# Designing a minibinder for ribosomal protein L18e

The target is 50S ribosomal protein L18e from an uncultured archaeon.

Target sequence: MVNMMADKKQASKTSPFWKRVDELLSRSTRQKKTGVNLSRLDGLTQANQSVVVCSKVLGTGALTHALTVAAPKFSATAAASISKTGGKVVELDKLRASNPTGKDLIILI

Starting binder sequence: SEEEEFERRREELERKVRRAMREFRRRYPELWRRAYEETIQISPSALARMFYKRAVERGEAISLEDIIRFQKELYEKIDRPVKKEQ

Backbone model:
Amino acid sequence: MVNMMADKKQASKTSPFWKRVDELLSRSTRQKKTGVNLSRLDGLTQANQSVVVCSKVLGTGALTHALTVAAPKFSATAAASISKTGGKVVELDKLRASNPTGKDLIILI
Amino acid sequence: SEEEEFERRREELERKVRRAMREFRRRYPELWRRAYEETIQISPSALARMFYKRAVERGEAISLEDIIRFQKELYEKIDRPVKKEQ
């Protein structure tokens, strides 16, 4: 129920943020989610945010602002559109390595 | 710079944000479930940055009630379906 409200800083091997991402990725696979399209991504975010999407990013729809996006997979069209709008695509493993605590990140389910 | 100023205040602001998230969830449990639990999980650090940016742009004070109001505005928008309009 309550999971992030009482979070304490501890010396742990996996941050609460990335533990949550791992859980959601497992859920996405188990539920066979088809993915998140660009219109949904655009409508739920604001310019210059960094977003972890826990399923495939699909190329249908359009983006109206720049985003840094990490996800397990991108369609070629989705990756191109993200770059075209001034954002960038980042591999999950690289984002995790550079931001192990998940500071300033958003999870899109 | 604005980034440096935010970083100096980050920990205090994050503490207020965590309190505001707890209070928001108590006040609006259905909206919390639909937005935070089912759609988009904005971390306390991300929410703090979003709120700070808005407060600076509007010249507003930073209070617990203002953060709760900001969450309500944000989650109500997230709770609604995205329209595909040209």

Every structure and outcome here is computed, not measured.

## The binder's strand and neighbouring helices

Trial 1. How does the starting binder respond to Thr39 to His in helix 2 and Val82 to Ala in helix 4?

Result: The pair is predicted to impair binding. His39 keeps the backbone hydrogen bond with target Ile109 and adds a bond to target Arg40, but both it and binder Ile40 lose their packing against target Leu44. Position 82 makes no lasting contact either way. The starting design remains the running best.

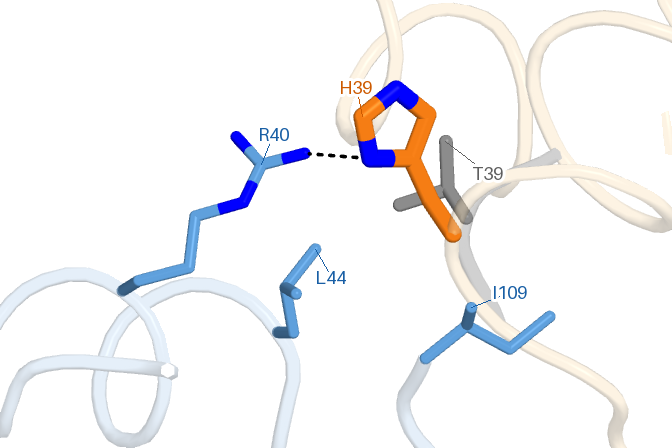
Thr39 to His beside target Arg40, Leu44 and Ile109, with the old side chain gray, the new one orange and target residues blue. Here and below, any dashes link polar atoms that lie close in one sampled model; the discussion ignores those that don't recur across predictions.

Trial 2. What follows from Lys16 to Ala in helix 1 and Ala46 to Val in helix 3?

Result: A predicted gain, and both mutations enter the running best. Ala46 rests against target Asp104, while the larger valine also reaches target Ile106, plausibly burying more nonpolar surface. The binder shifts, and target Asp104 trades a salt bridge with binder Arg49 for a hydrogen bond with binder Ser45. Position 16 has no steady contact before or after.

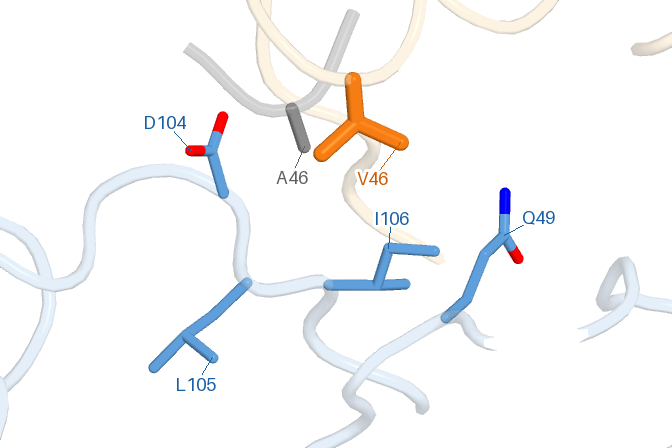
Ala46 to Val with target Asp104, Leu105 and Ile106.

Trial 3. What about Gln41 to Val in the strand and Ser43 to Phe in the following loop?

Result: This variant is expected to be a weaker binder. Val41 keeps the backbone pairing with target Ile107 but cannot make glutamine's hydrogen bond to target Arg20, and binder Ser45 loses a bond to target Asp104. Phe43 meets target Phe17, whereas serine only grazes target Leu105. That packing and new backbone bonds from helix 2 apparently fail to compensate.

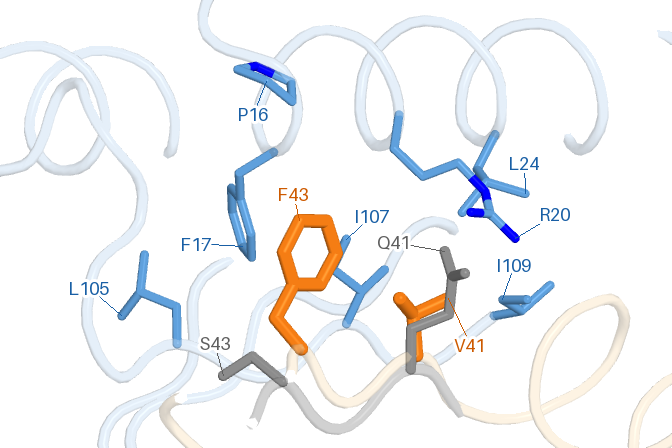
Gln41 to Val and Ser43 to Phe with target Phe17, Arg20 and Ile107.

Trial 4. How do Glu14 to Gln in helix 1 and Thr39 to Glu fare?

Result: They are predicted to be very damaging. In the running best, Glu14 forms a salt bridge with target Lys103 and Thr39 lies against target Leu44. A charge may sit poorly beside that leucine, but the variant cannot be placed reliably, so its contacts are unknown.

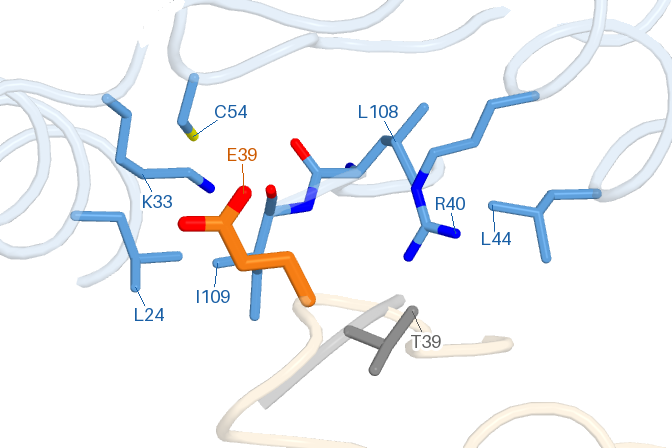
Thr39 to Glu, overlaid on the earlier pose, near target Arg40, Leu44 and Ile109.

Trial 5. What happens with Ile40 to Val in the strand and Met50 to Leu in helix 3?

Result: A predicted loss. Ile40 nestles among target Leu44, Ile106 and Leu108, which valine, one carbon smaller, hardly reaches. Leu50 likewise only brushes target Gln46, where methionine packs. Looser packing is a likely cause.

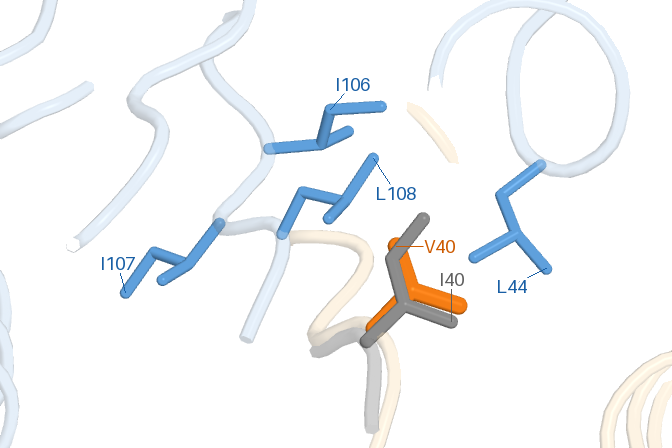
Ile40 to Val with target Leu44, Ile106 and Leu108.

## Where helix 2 meets the strand

Trial 6. What is the effect of Thr39 to Leu with Gln41 to Tyr?

Result: The combination is predicted to impair binding severely. Both backbone pairings survive, but Leu39 loses threonine's contact with target Leu44. Tyr41 gives up the hydrogen bond to target Arg20 and lies against target Phe17 and Ile107. Extra hydrophobic bulk seems a poor substitute for the original fit.

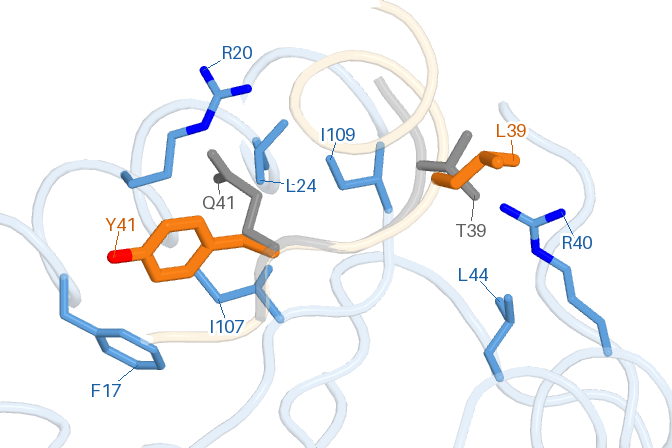
Gln41 to Tyr and Thr39 to Leu with target Phe17, Arg20 and Leu44.

Trial 7. How does Thr39 to His fare alongside Met50 to Ala?

Result: A large predicted loss, with no dependable model of the complex. The mutations replace side chains that rest on target Leu44 and Gln46, respectively. The drop exceeds that of trial 1, perhaps because of Ala50, although the parent design also differs.

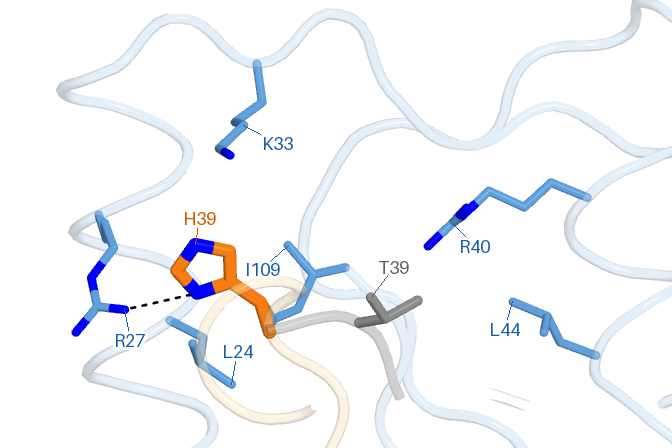
Thr39 to His near target Arg40, Leu44 and Ile109.

Trial 8. What do Tyr36 to Ile in helix 2 and Gln41 to Glu do?

Result: They are predicted to be very harmful. Position 36 only skims target Ile109 in either form. Glu41 turns the hydrogen bond with target Arg20 into a salt bridge, while binder Ser45 loses a bond to target Asp104. The cost of stripping water from a charge may outweigh the new attraction.

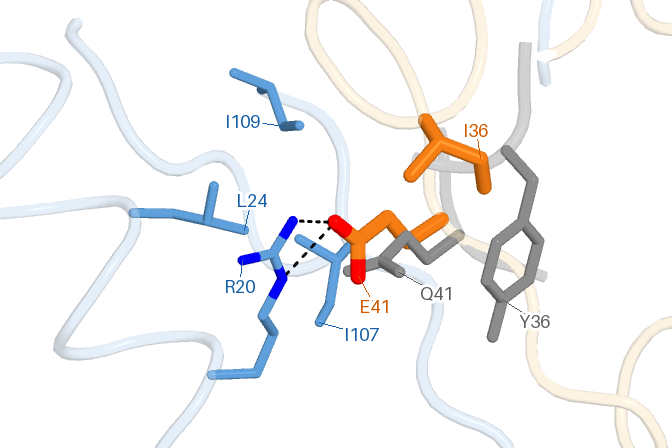
Gln41 to Glu and Tyr36 to Ile with target Arg20, Ile107 and Ile109.

Trial 9. What if Gln41 to Glu is paired with Thr39 to Tyr?

Result: A much weaker binder is expected. Glu41 again forms a salt bridge with target Arg20, and Tyr39 keeps its backbone bond but loses the packing against target Leu44. Pairing opposite charges evidently does not guarantee a predicted gain.

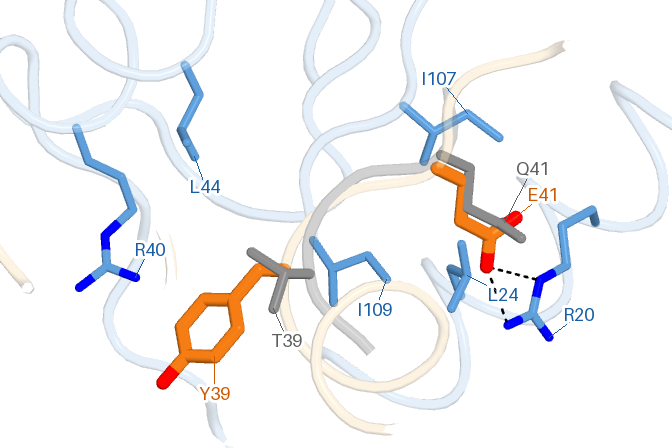
Gln41 to Glu and Thr39 to Tyr with target Arg20, Leu44 and Ile109.

Trial 10. How do Arg10 to Lys in helix 1 and Thr39 to Val compare with the running best?

Result: They are predicted to be harmful. Lys10, like arginine, holds a positive charge near target Lys103. Valine resembles threonine without the hydroxyl, yet the binder shifts and its positions 39 and 40 both lose their packing on target Leu44. This may outweigh new hydrogen bonds to target Arg27 and Gly43.

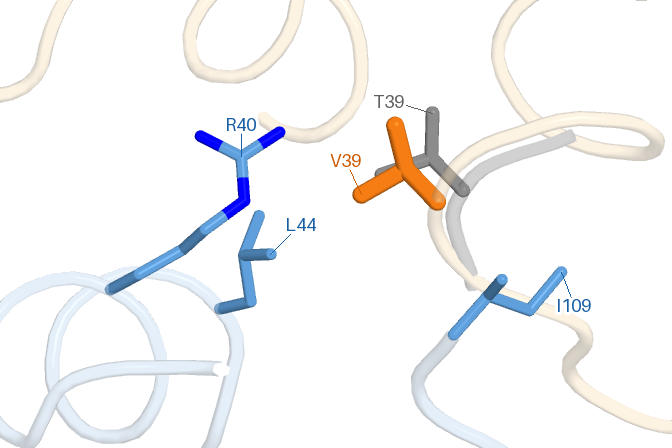
Thr39 to Val with target Arg40, Leu44 and Ile109.

## The terminal helices and the central contacts

Trial 11. What comes of Glu14 to Asp in helix 1 and Pro81 to Phe in helix 4?

Result: The pair is predicted to improve binding greatly, and both mutations join the running best. Proline makes no steady contact, whereas Phe81 lies across target Arg40, Gly43 and Leu44. Binder Glu85 also gains a salt bridge with target Arg40, while Asp14 loses the one with target Lys103. The aromatic packing, perhaps aided by a more regular helix without proline, is the likelier cause, though neither mutation is tested alone.

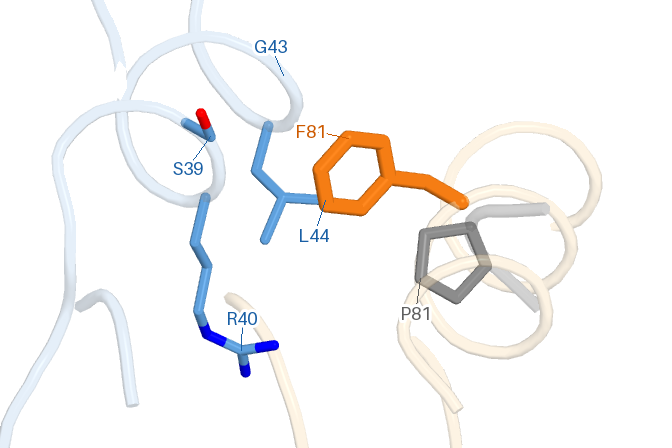
Pro81 to Phe with target Arg40, Gly43 and Leu44.

Trial 12. How does the binder take Gln41 to Leu and Val46 to Tyr?

Result: A large loss is predicted. Leu41 touches target Arg20 but lacks glutamine's hydrogen bond to it. Tyr46 bonds to target Gln49 and gives up valine's contact with target Leu105. Its ring may crowd this area, since binder Arg10 also stops packing against target Lys103 and binder Ser45 loses a bond to target Asp104.

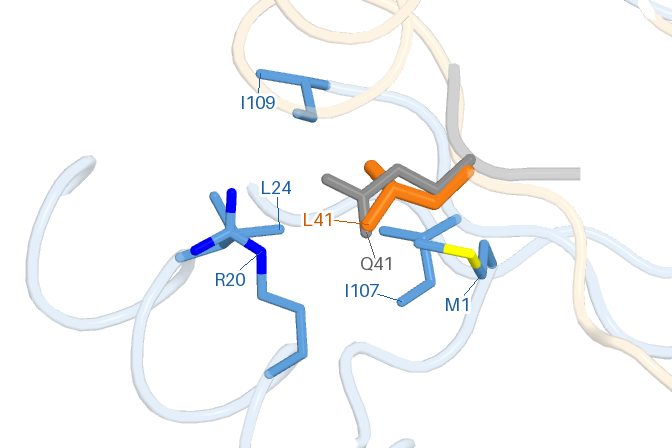
Gln41 to Leu with target Arg20, Ile107 and Ile109.

Trial 13. What about Arg19 to Glu in helix 1 and Lys72 to Glu in helix 4?

Result: These charge reversals are predicted to be highly damaging. Neither position steadily contacts the target before or after, so direct contacts do not explain the outcome. The binder shifts and its Ile40 loses packing against target Leu108, suggesting an indirect effect.

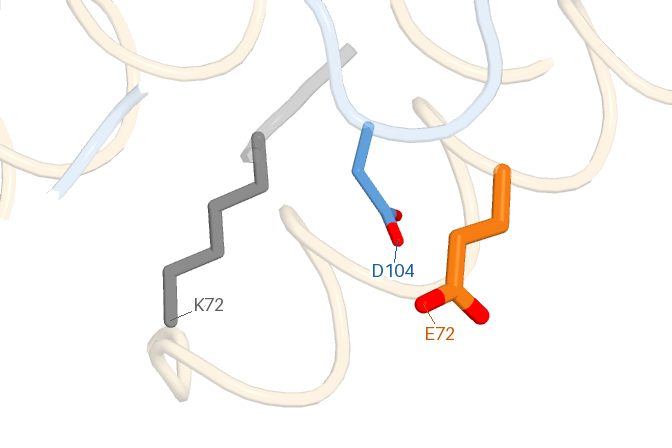
Lys72 to Glu with target Asp104, the old binder overlaid on the new pose.

## Either side of the strand

Trial 14. What follows from Glu37 to Asn in helix 2 and Met50 to Leu?

Result: The pair is predicted to be harmless, without advantage, and is not kept. Glu37 only grazes target Ile109, whereas the Asn37 backbone bonds to target Arg27 and its neighbours bond to target Arg20 and Arg40. Binder Arg10 loses its packing on target Lys103. Position 50 stays marginal, hinting that the loss in trial 5 owes more to Val40.

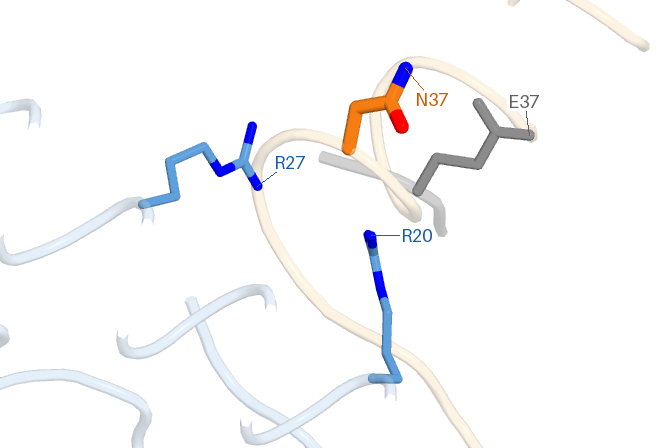
Glu37 to Asn with target Arg20 and Arg27.

Trial 15. How do Glu38 to Lys in helix 2 and Ser43 to Gln fare?

Result: They are predicted to be tolerated, and the running best stands. Position 38 goes from a glancing contact to a backbone bond with target Arg40. Gln43 exchanges serine's bond to the target Leu105 backbone for packing against target Phe17, and binder Gln41 loses its bond to target Arg20. Gains and losses appear to cancel.

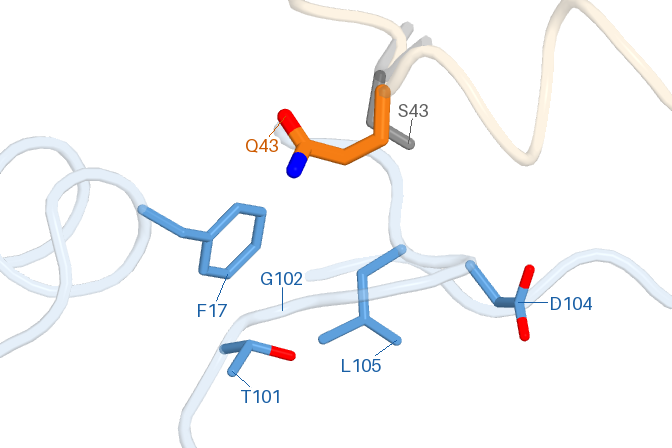
Ser43 to Gln with target Phe17, Asp104 and Leu105.

Trial 16. What happens with Ile42 to Gln in the strand and Ser43 to Asn?

Result: The variant is expected to be a far weaker binder, and its placement on the target is uncertain. In the running best, Ile42 lightly touches target Ile106 and Ser43 bonds to target Leu105. Since position 43 can accept glutamine, a polar residue at 42 may be unsettling the strand.

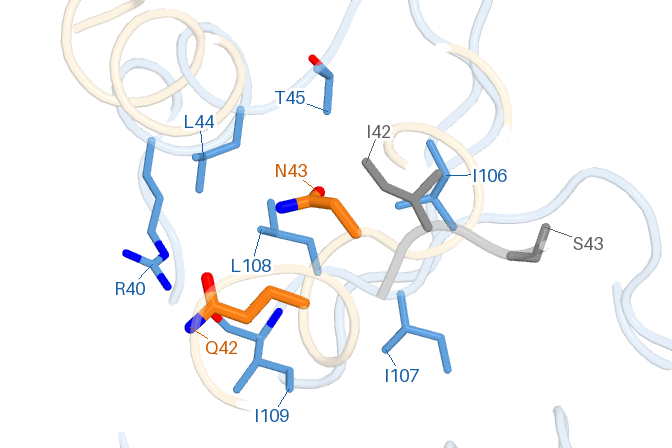
Ser43 to Asn and Ile42 to Gln, overlaid on the earlier pose, near target Ile106, Ile107 and Leu108.

## The whole interface

The best design comes from trial 11 and carries Glu14 to Asp, Lys16 to Ala, Ala46 to Val and Pro81 to Phe. Its interface is confidently modelled, and it is predicted to bind far better than the start.

Final binder sequence: SEEEEFERRREELDRAVRRAMREFRRRYPELWRRAYEETIQISPSVLARMFYKRAVERGEAISLEDIIRFQKELYEKIDRFVKKEQ

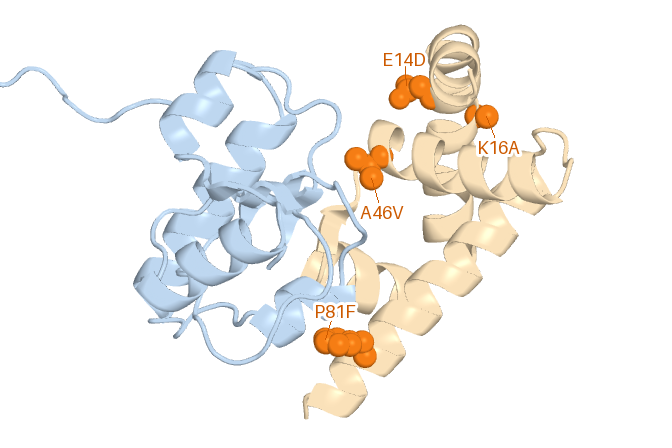
The final complex, with the target pale blue, the binder pale orange and side chains that differ from the start as orange spheres.

The predictions favor a binder whose backbone pairs with target Ile107 and Ile109, with threonine at 39, a full-sized hydrophobic isoleucine at 40 and neutral, polar glutamine at 41. They also favor nonpolar packing on either side: compact Val46 against target Ile106, and Ile78 and aromatic Phe81 against target Leu44. Polar links from binder Ser45 and Arg10 to target Asp104, and from binder Glu85 to target Arg40, complete the interface.

With the caution that mutations always come in pairs here, the predictions disfavor replacing binder Thr39 or Gln41, shortening Ile40, making Ile42 polar, placing tyrosine at 46, or reversing the charges at 19 and 72 together.